The target is a DNA repair protein from an unclassified Bdellovibrio.

Target sequence: MVRTSILKTNVKSHYVIDSAEKVFQLLNPNYNAYAEEFWGVYLTHQMELIKMSMVHKGTLNSCKIHPRDLFREAVHANAFALIIAHNHTSQNVEPSLEDIRITKKLLKCAKLLEIPILDHVIYTKEKYFSFGEAKLF

Starting nanobody binder, numbered sequentially like the target: QVQLQESGGGLVQPGGSLRLSCAASGSNFRFLIIGWYRQVPGKERELVATIAPDGEADFADSARGRFTISRGNAKNTVYLQMNNLKPEDTAVYYCWSEYVLREGDETWGQGTQVTVSS

Folding the sequences together gives this model.
């Protein structure tokens, strides 16, 4: 039986994620300048961080980002909601067409599973773009 | 706020062609699905064609094979090329848009009349 001690450790942080800036602060210390990383940030109904998980590393492609990987972690954590995030290795935080395609696919899955994705945050070392702040959700 | 401006409507003979244009104002064109609906008086608006930011197009059965839709990203404009027009294509054509990630957030143009008659 696999223990869930890692999940309990993350919950003990009691870190409230109520803005894109907090997602940026959470992920930016481990910014990877050499490869794109796609993260799930899993939350309670009070917006407290349960855990974060890297679900893909490498060039982002809608065919390689599988909803199963993202939502498996949400189900195991009993997450109320999640935020998705990924870095760009350039200094540009504007979403690409592929970023939009991936986001659309995952939002459809979130709707069916009733585990909402609250935002998509794209970040670099110094700044971020939030789909929520841009009113694209 | 997205604003849509149609142009290119008019009178054409059966078998003729028209090209409709829809210019979208604002910096968010890249996030829009844009398309065309048409309306005959006394009937509901019906879909004609749509095009997504990546160029994927969908057509109603009545338009498939005769109409094409394209996207000029440099001009923030979507084009509907209508060929082999028939009298039943007579309608007011409305440009329509929706944010690709936000279903139900629609914007409509004011419409342009297309009349197909001899």

All structures and binding effects described here are computed predictions, not measurements.

## Design 1: I33D

Binder I33, in CDR1, has no stable contact with the target. The model says I33D strengthens the interface, and it becomes the current lead. D33 only grazes target K104, but a negative charge near that lysine may be favorable.

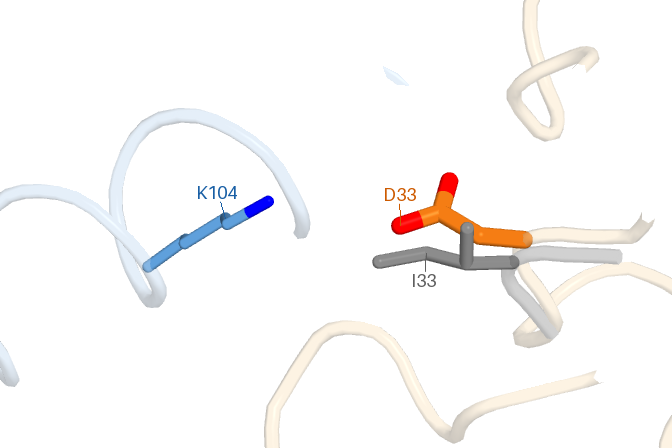
I33D near target K104, with the old side chain gray, the new one orange and target residues blue. Dashes in these pictures mark polar contacts in a single prediction; the description keeps to bonds found in a majority of the models.

## Design 2: L101Q

Binder L101, in CDR3, nestles against target T103, K104, L107, F131 and F137. The L101Q variant is predicted to bind far worse. The model cannot place it confidently, so its contacts are unknown. A polar amide probably suits this largely hydrophobic patch poorly.

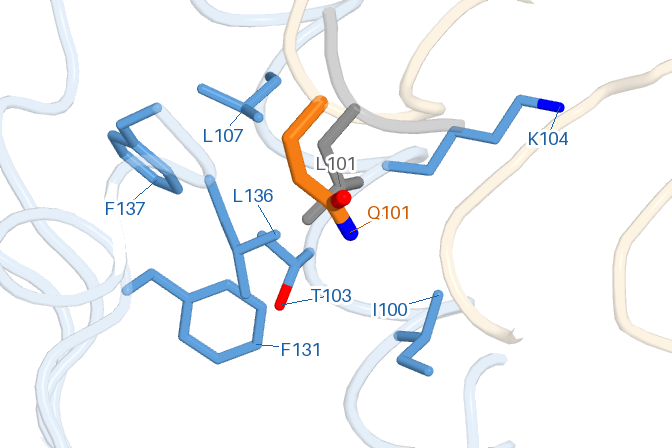
L101Q with target T103, K104, L107, F131 and F137.

## Design 3: L101V

The same binder leucine becomes valine, which is also hydrophobic but shorter. After L101V, the predicted affinity is far lower. Again no reliable pose emerges. Hydrophobicity alone seems insufficient, and valine may lack the reach to fill the patch.

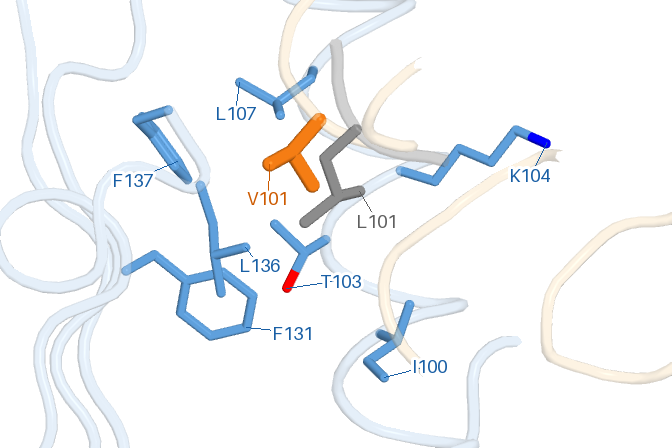
L101V among target T103, K104, L107, F131 and F137.

## Design 4: P53I

Binder P53, in CDR2, just brushes target L97. Judged against the current lead, P53I improves predicted binding and is carried forward with I33D. I53 rests against L97 and I100 on a target helix, and this hydrophobic packing likely explains the gain.

Elsewhere, binder Y99 gains a hydrogen bond to the target L136 backbone, and binder V100 meets target K104. Binder N28 and F31 lose touch with target L136 and P95 respectively, and binder R30 loses its salt bridge to target E94.

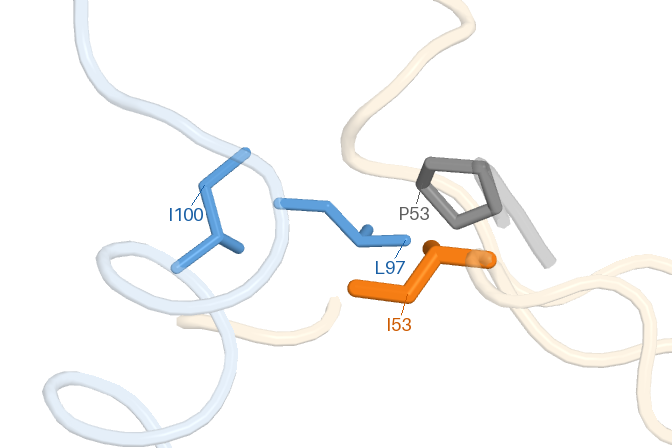
P53I beside target L97 and I100.

## Design 5: D54E

Binder D54, in CDR2, forms a salt bridge with target R101 and lies against both that arginine and L97. D54E leaves predicted binding about as it is, and the lead keeps D54. E54 makes only glancing contact with those residues. Retaining a negative charge near the arginine may be enough, even without a stable bridge.

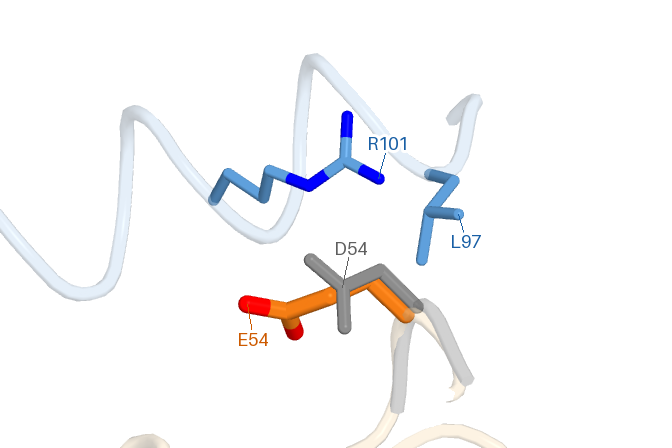
D54E beside target L97 and R101.

## Design 6: Y99N

Binder Y99, in CDR3, leans on target L136 and hydrogen-bonds to its backbone. The model says Y99N strengthens the interface, so it joins I33D and P53I in the current lead. N99 keeps the hydrogen bond but gives up the packing.

Binder R30 regains its salt bridge to target E94, while binder F31 and L101 pick up target P95 and F137 respectively. Target K104 loses a salt bridge with binder D33 and contact with binder V100, and binder D54 loses its packing against target R101. The smaller side chain may let the binder settle differently against the target's loops.

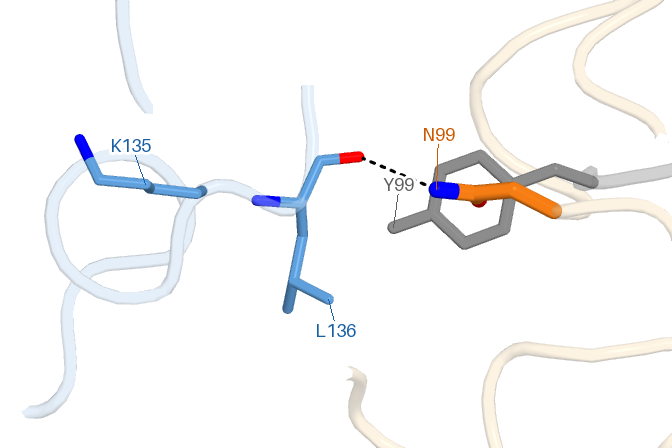
Y99N beside target K135 and L136.

## Design 7: I34M

Binder I34, in CDR1, makes no lasting contact with the target. The I34M variant is predicted to bind about the same, and the mutation is not kept. M34 does not engage the target either, which probably explains the tolerance.

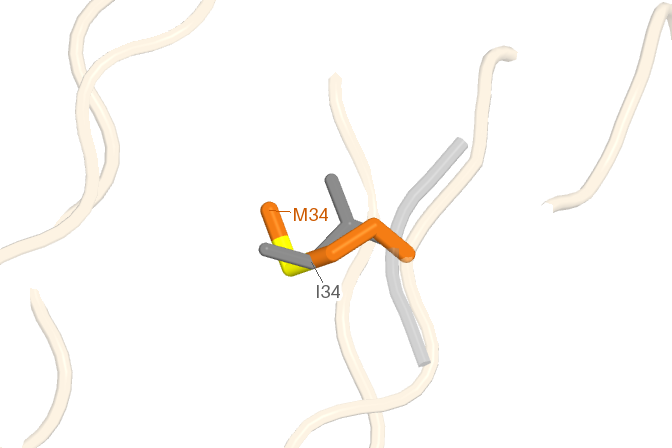
I34M, with no target residue close enough to draw.

## Design 8: F31D

Binder F31, in CDR1, sits against target P95, I100, F131 and L136. After F31D, the predicted affinity is far lower. The model finds no arrangement it trusts. Aspartate likely fails because it replaces a broad nonpolar ring with a charge that is costly to bury.

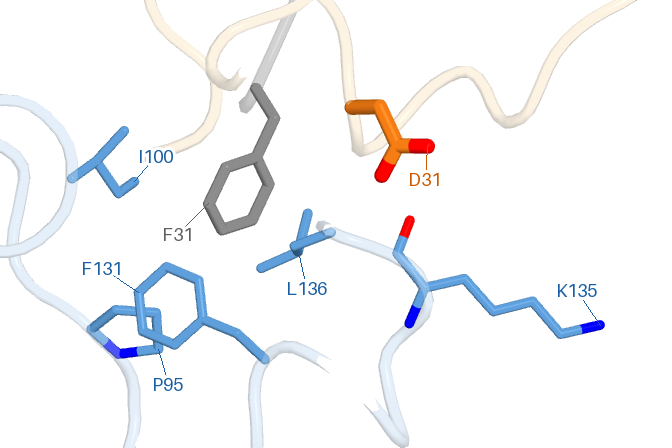
F31D with target P95, I100, F131, K135 and L136.

## Design 9: D54I

In the current lead, binder D54 still holds its salt bridge to target R101. Judged against that lead, D54I greatly diminishes predicted binding. I54 only skims target L97 and R101, and binder F31 loses target F131. Since glutamate is tolerated here, the missing charge is the likely cause.

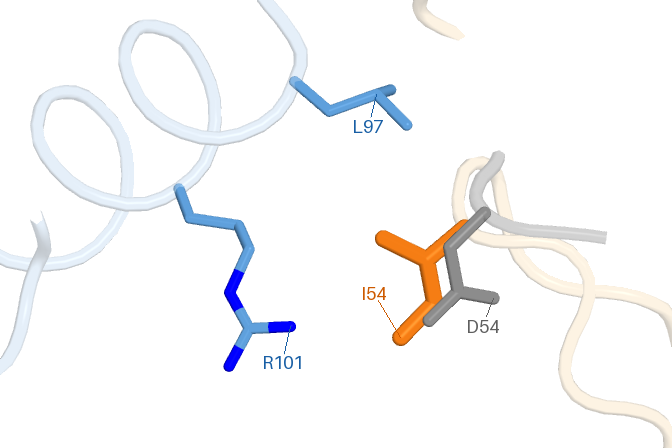
D54I beside target L97 and R101.

## Design 10: A52L

Binder A52, in CDR2, has no persistent target contact. A52L leaves predicted binding essentially unchanged, and the lead retains alanine. L52 finds no partner on the target either, so its extra bulk apparently adds nothing.

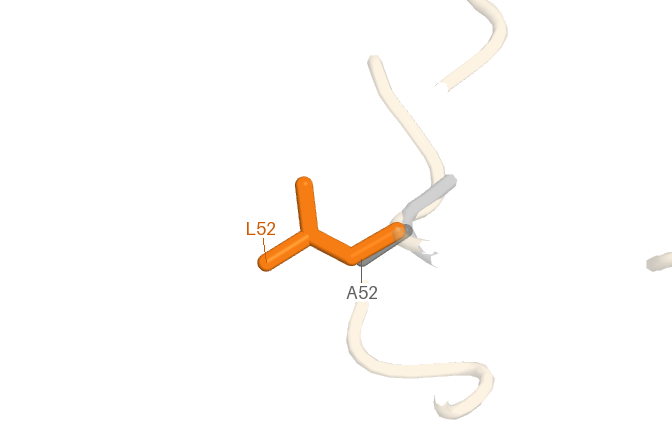
A52L, with no target residue near enough to show.

## Design 11: F31M

Methionine, nonpolar but flexible, replaces the binder F31 ring that touches target P95, I100, F131 and L136. The model says F31M weakens the interface severely. M31 keeps I100 and L136 but misses P95 and F131. Binder N99 loses its hydrogen bond, while binder R102 gains one to the target F137 backbone. Together with F31D, this suggests that the ring's breadth matters as well as its hydrophobicity.

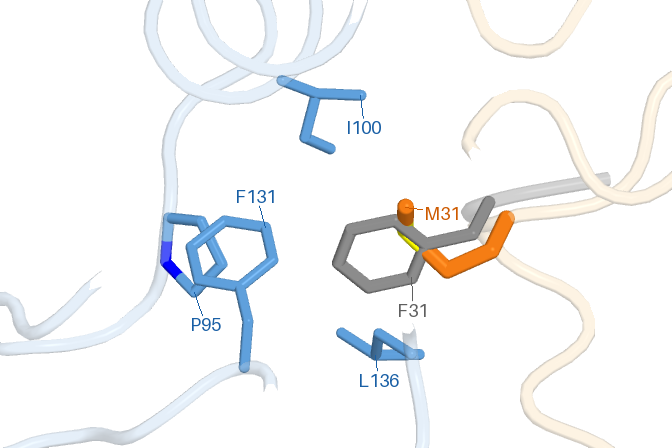
F31M among target P95, I100, F131 and L136.

## Design 12: D33T

Binder D33 has no stable target contact in the current lead. The D33T variant is predicted to bind worse, and the lead keeps D33. T33 also stays clear of the target. Binder L101 loses target F137, while binder R102 gains a hydrogen bond to that residue's backbone. Direct contacts at position 33 do not explain the result, though longer-range attraction to target K104 could account for aspartate outperforming both threonine and isoleucine.

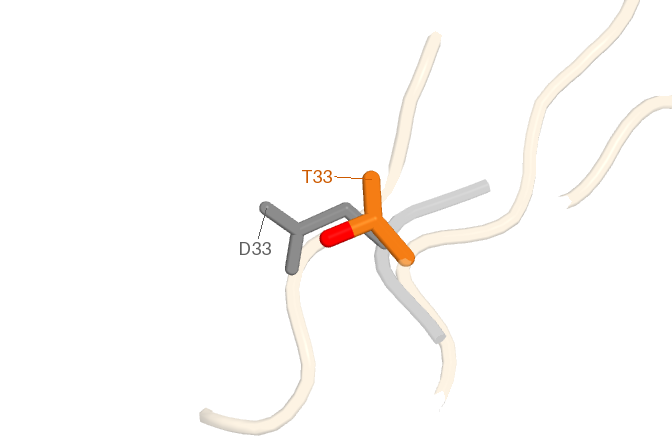
D33T, with no target residue close enough to draw.

## Design 13: D54V

Valine replaces binder D54, the salt-bridge partner of target R101. After D54V, the predicted affinity is far lower. V54 makes only marginal contact with the arginine. Like isoleucine, it is branched and uncharged, which supports the inference that this position needs an acid.

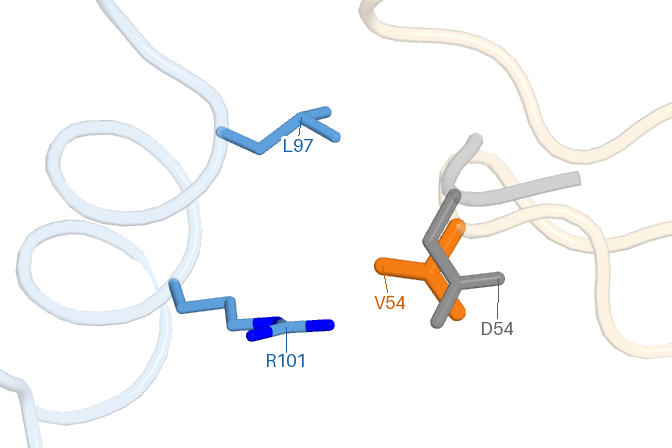
D54V beside target L97 and R101.

## Design 14: I53G

Binder I53 lies against target L97 and I100. Judged against the current lead, I53G sharply diminishes predicted binding. G53 has no lasting target contact. Binder N99 also loses its hydrogen bond, while binder R102 gains one to the target F137 backbone. The order of isoleucine, proline and glycine appears to follow how much of the helix each covers, though added loop flexibility may also hurt.

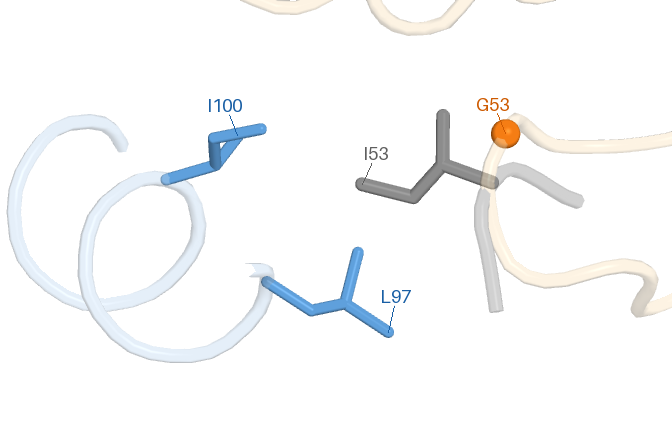
I53G beside target L97 and I100.

## Design 15: N99V

Binder N99 hydrogen-bonds to the backbone of target L136. N99V weakens predicted binding and is not carried forward. V99 trades that bond for packing against L136. Binder F31 loses target F131, and binder R102 gains a hydrogen bond to the target F137 backbone. With tyrosine also behind asparagine, the position seems to favor a compact polar residue.

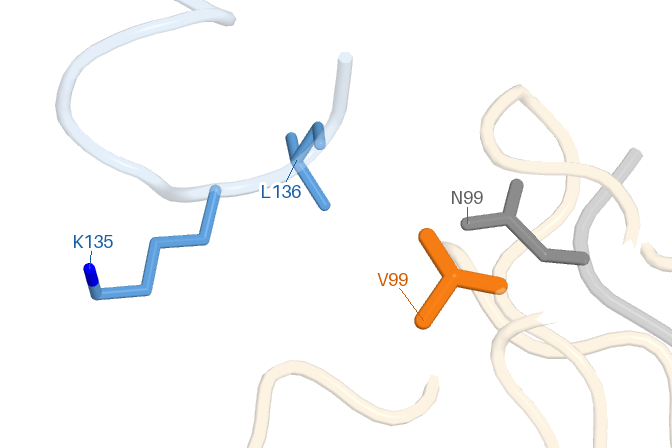
N99V beside target K135 and L136.

## Design 16: L101M

Binder L101 now contacts target T103, K104, L107, F131, L136 and F137. The model says L101M weakens the interface greatly. M101 retains all of these except L107. Binder N99 loses its hydrogen bond, and binder R102 gains one to the target F137 backbone. Since glutamine and valine also fare badly, the patch probably selects for leucine's particular combination of length, branching and hydrophobicity.

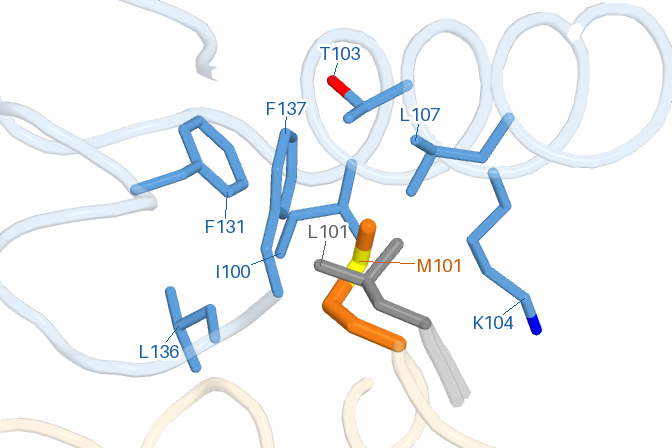
L101M among target T103, K104, L107, F131, L136 and F137.

## Final design and target preferences

The best design overall is design 6, carrying I33D, P53I and Y99N. It is predicted to bind far better than the starting nanobody, with moderate confidence in the modelled interface.

Final sequence: QVQLQESGGGLVQPGGSLRLSCAASGSNFRFLDIGWYRQVPGKERELVATIAIDGEADFADSARGRFTISRGNAKNTVYLQMNNLKPEDTAVYYCWSENVLREGDETWGQGTQVTVSS

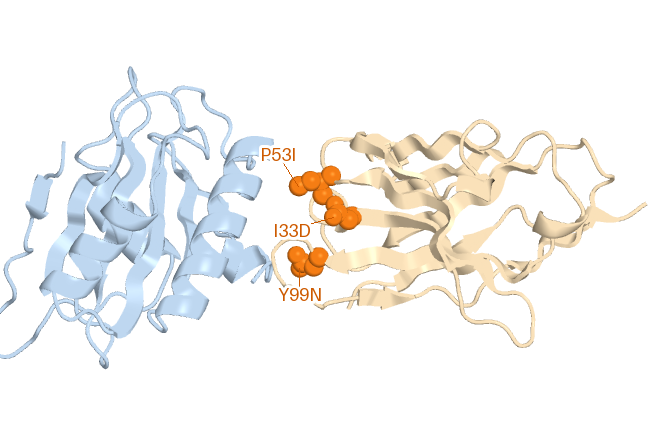
The final complex, with the target pale blue, the binder pale orange and the mutated side chains as orange spheres.

The predictions favor closely fitted hydrophobic side chains at the center of the interface. Binder F31 spreads an aromatic ring over target P95, I100, F131 and L136. Binder L101 fills the patch around target L107, F131 and F137, and binder I53 covers target L97 and I100.

Around this core, they favor an acid at binder position 54, facing target R101, and a compact hydrogen-bonding residue at binder position 99, facing the target L136 backbone. Aspartate is preferred at binder position 33 despite lacking a stable contact. Binder R30 pairs with target E94 and hydrogen-bonds to the P95 backbone, and binder R102 rests against target F137, but neither arginine is tested by mutation. Binder positions 34 and 52 tolerate the substitutions tried.

The predictions argue against polar or charged replacements at binder positions 31 and 101, and even against the nonpolar alternatives tried there. They also disfavor removing the side chain at 53, losing the negative charge at 33 or 54, and trading the hydrogen bond at 99 for hydrophobic contact.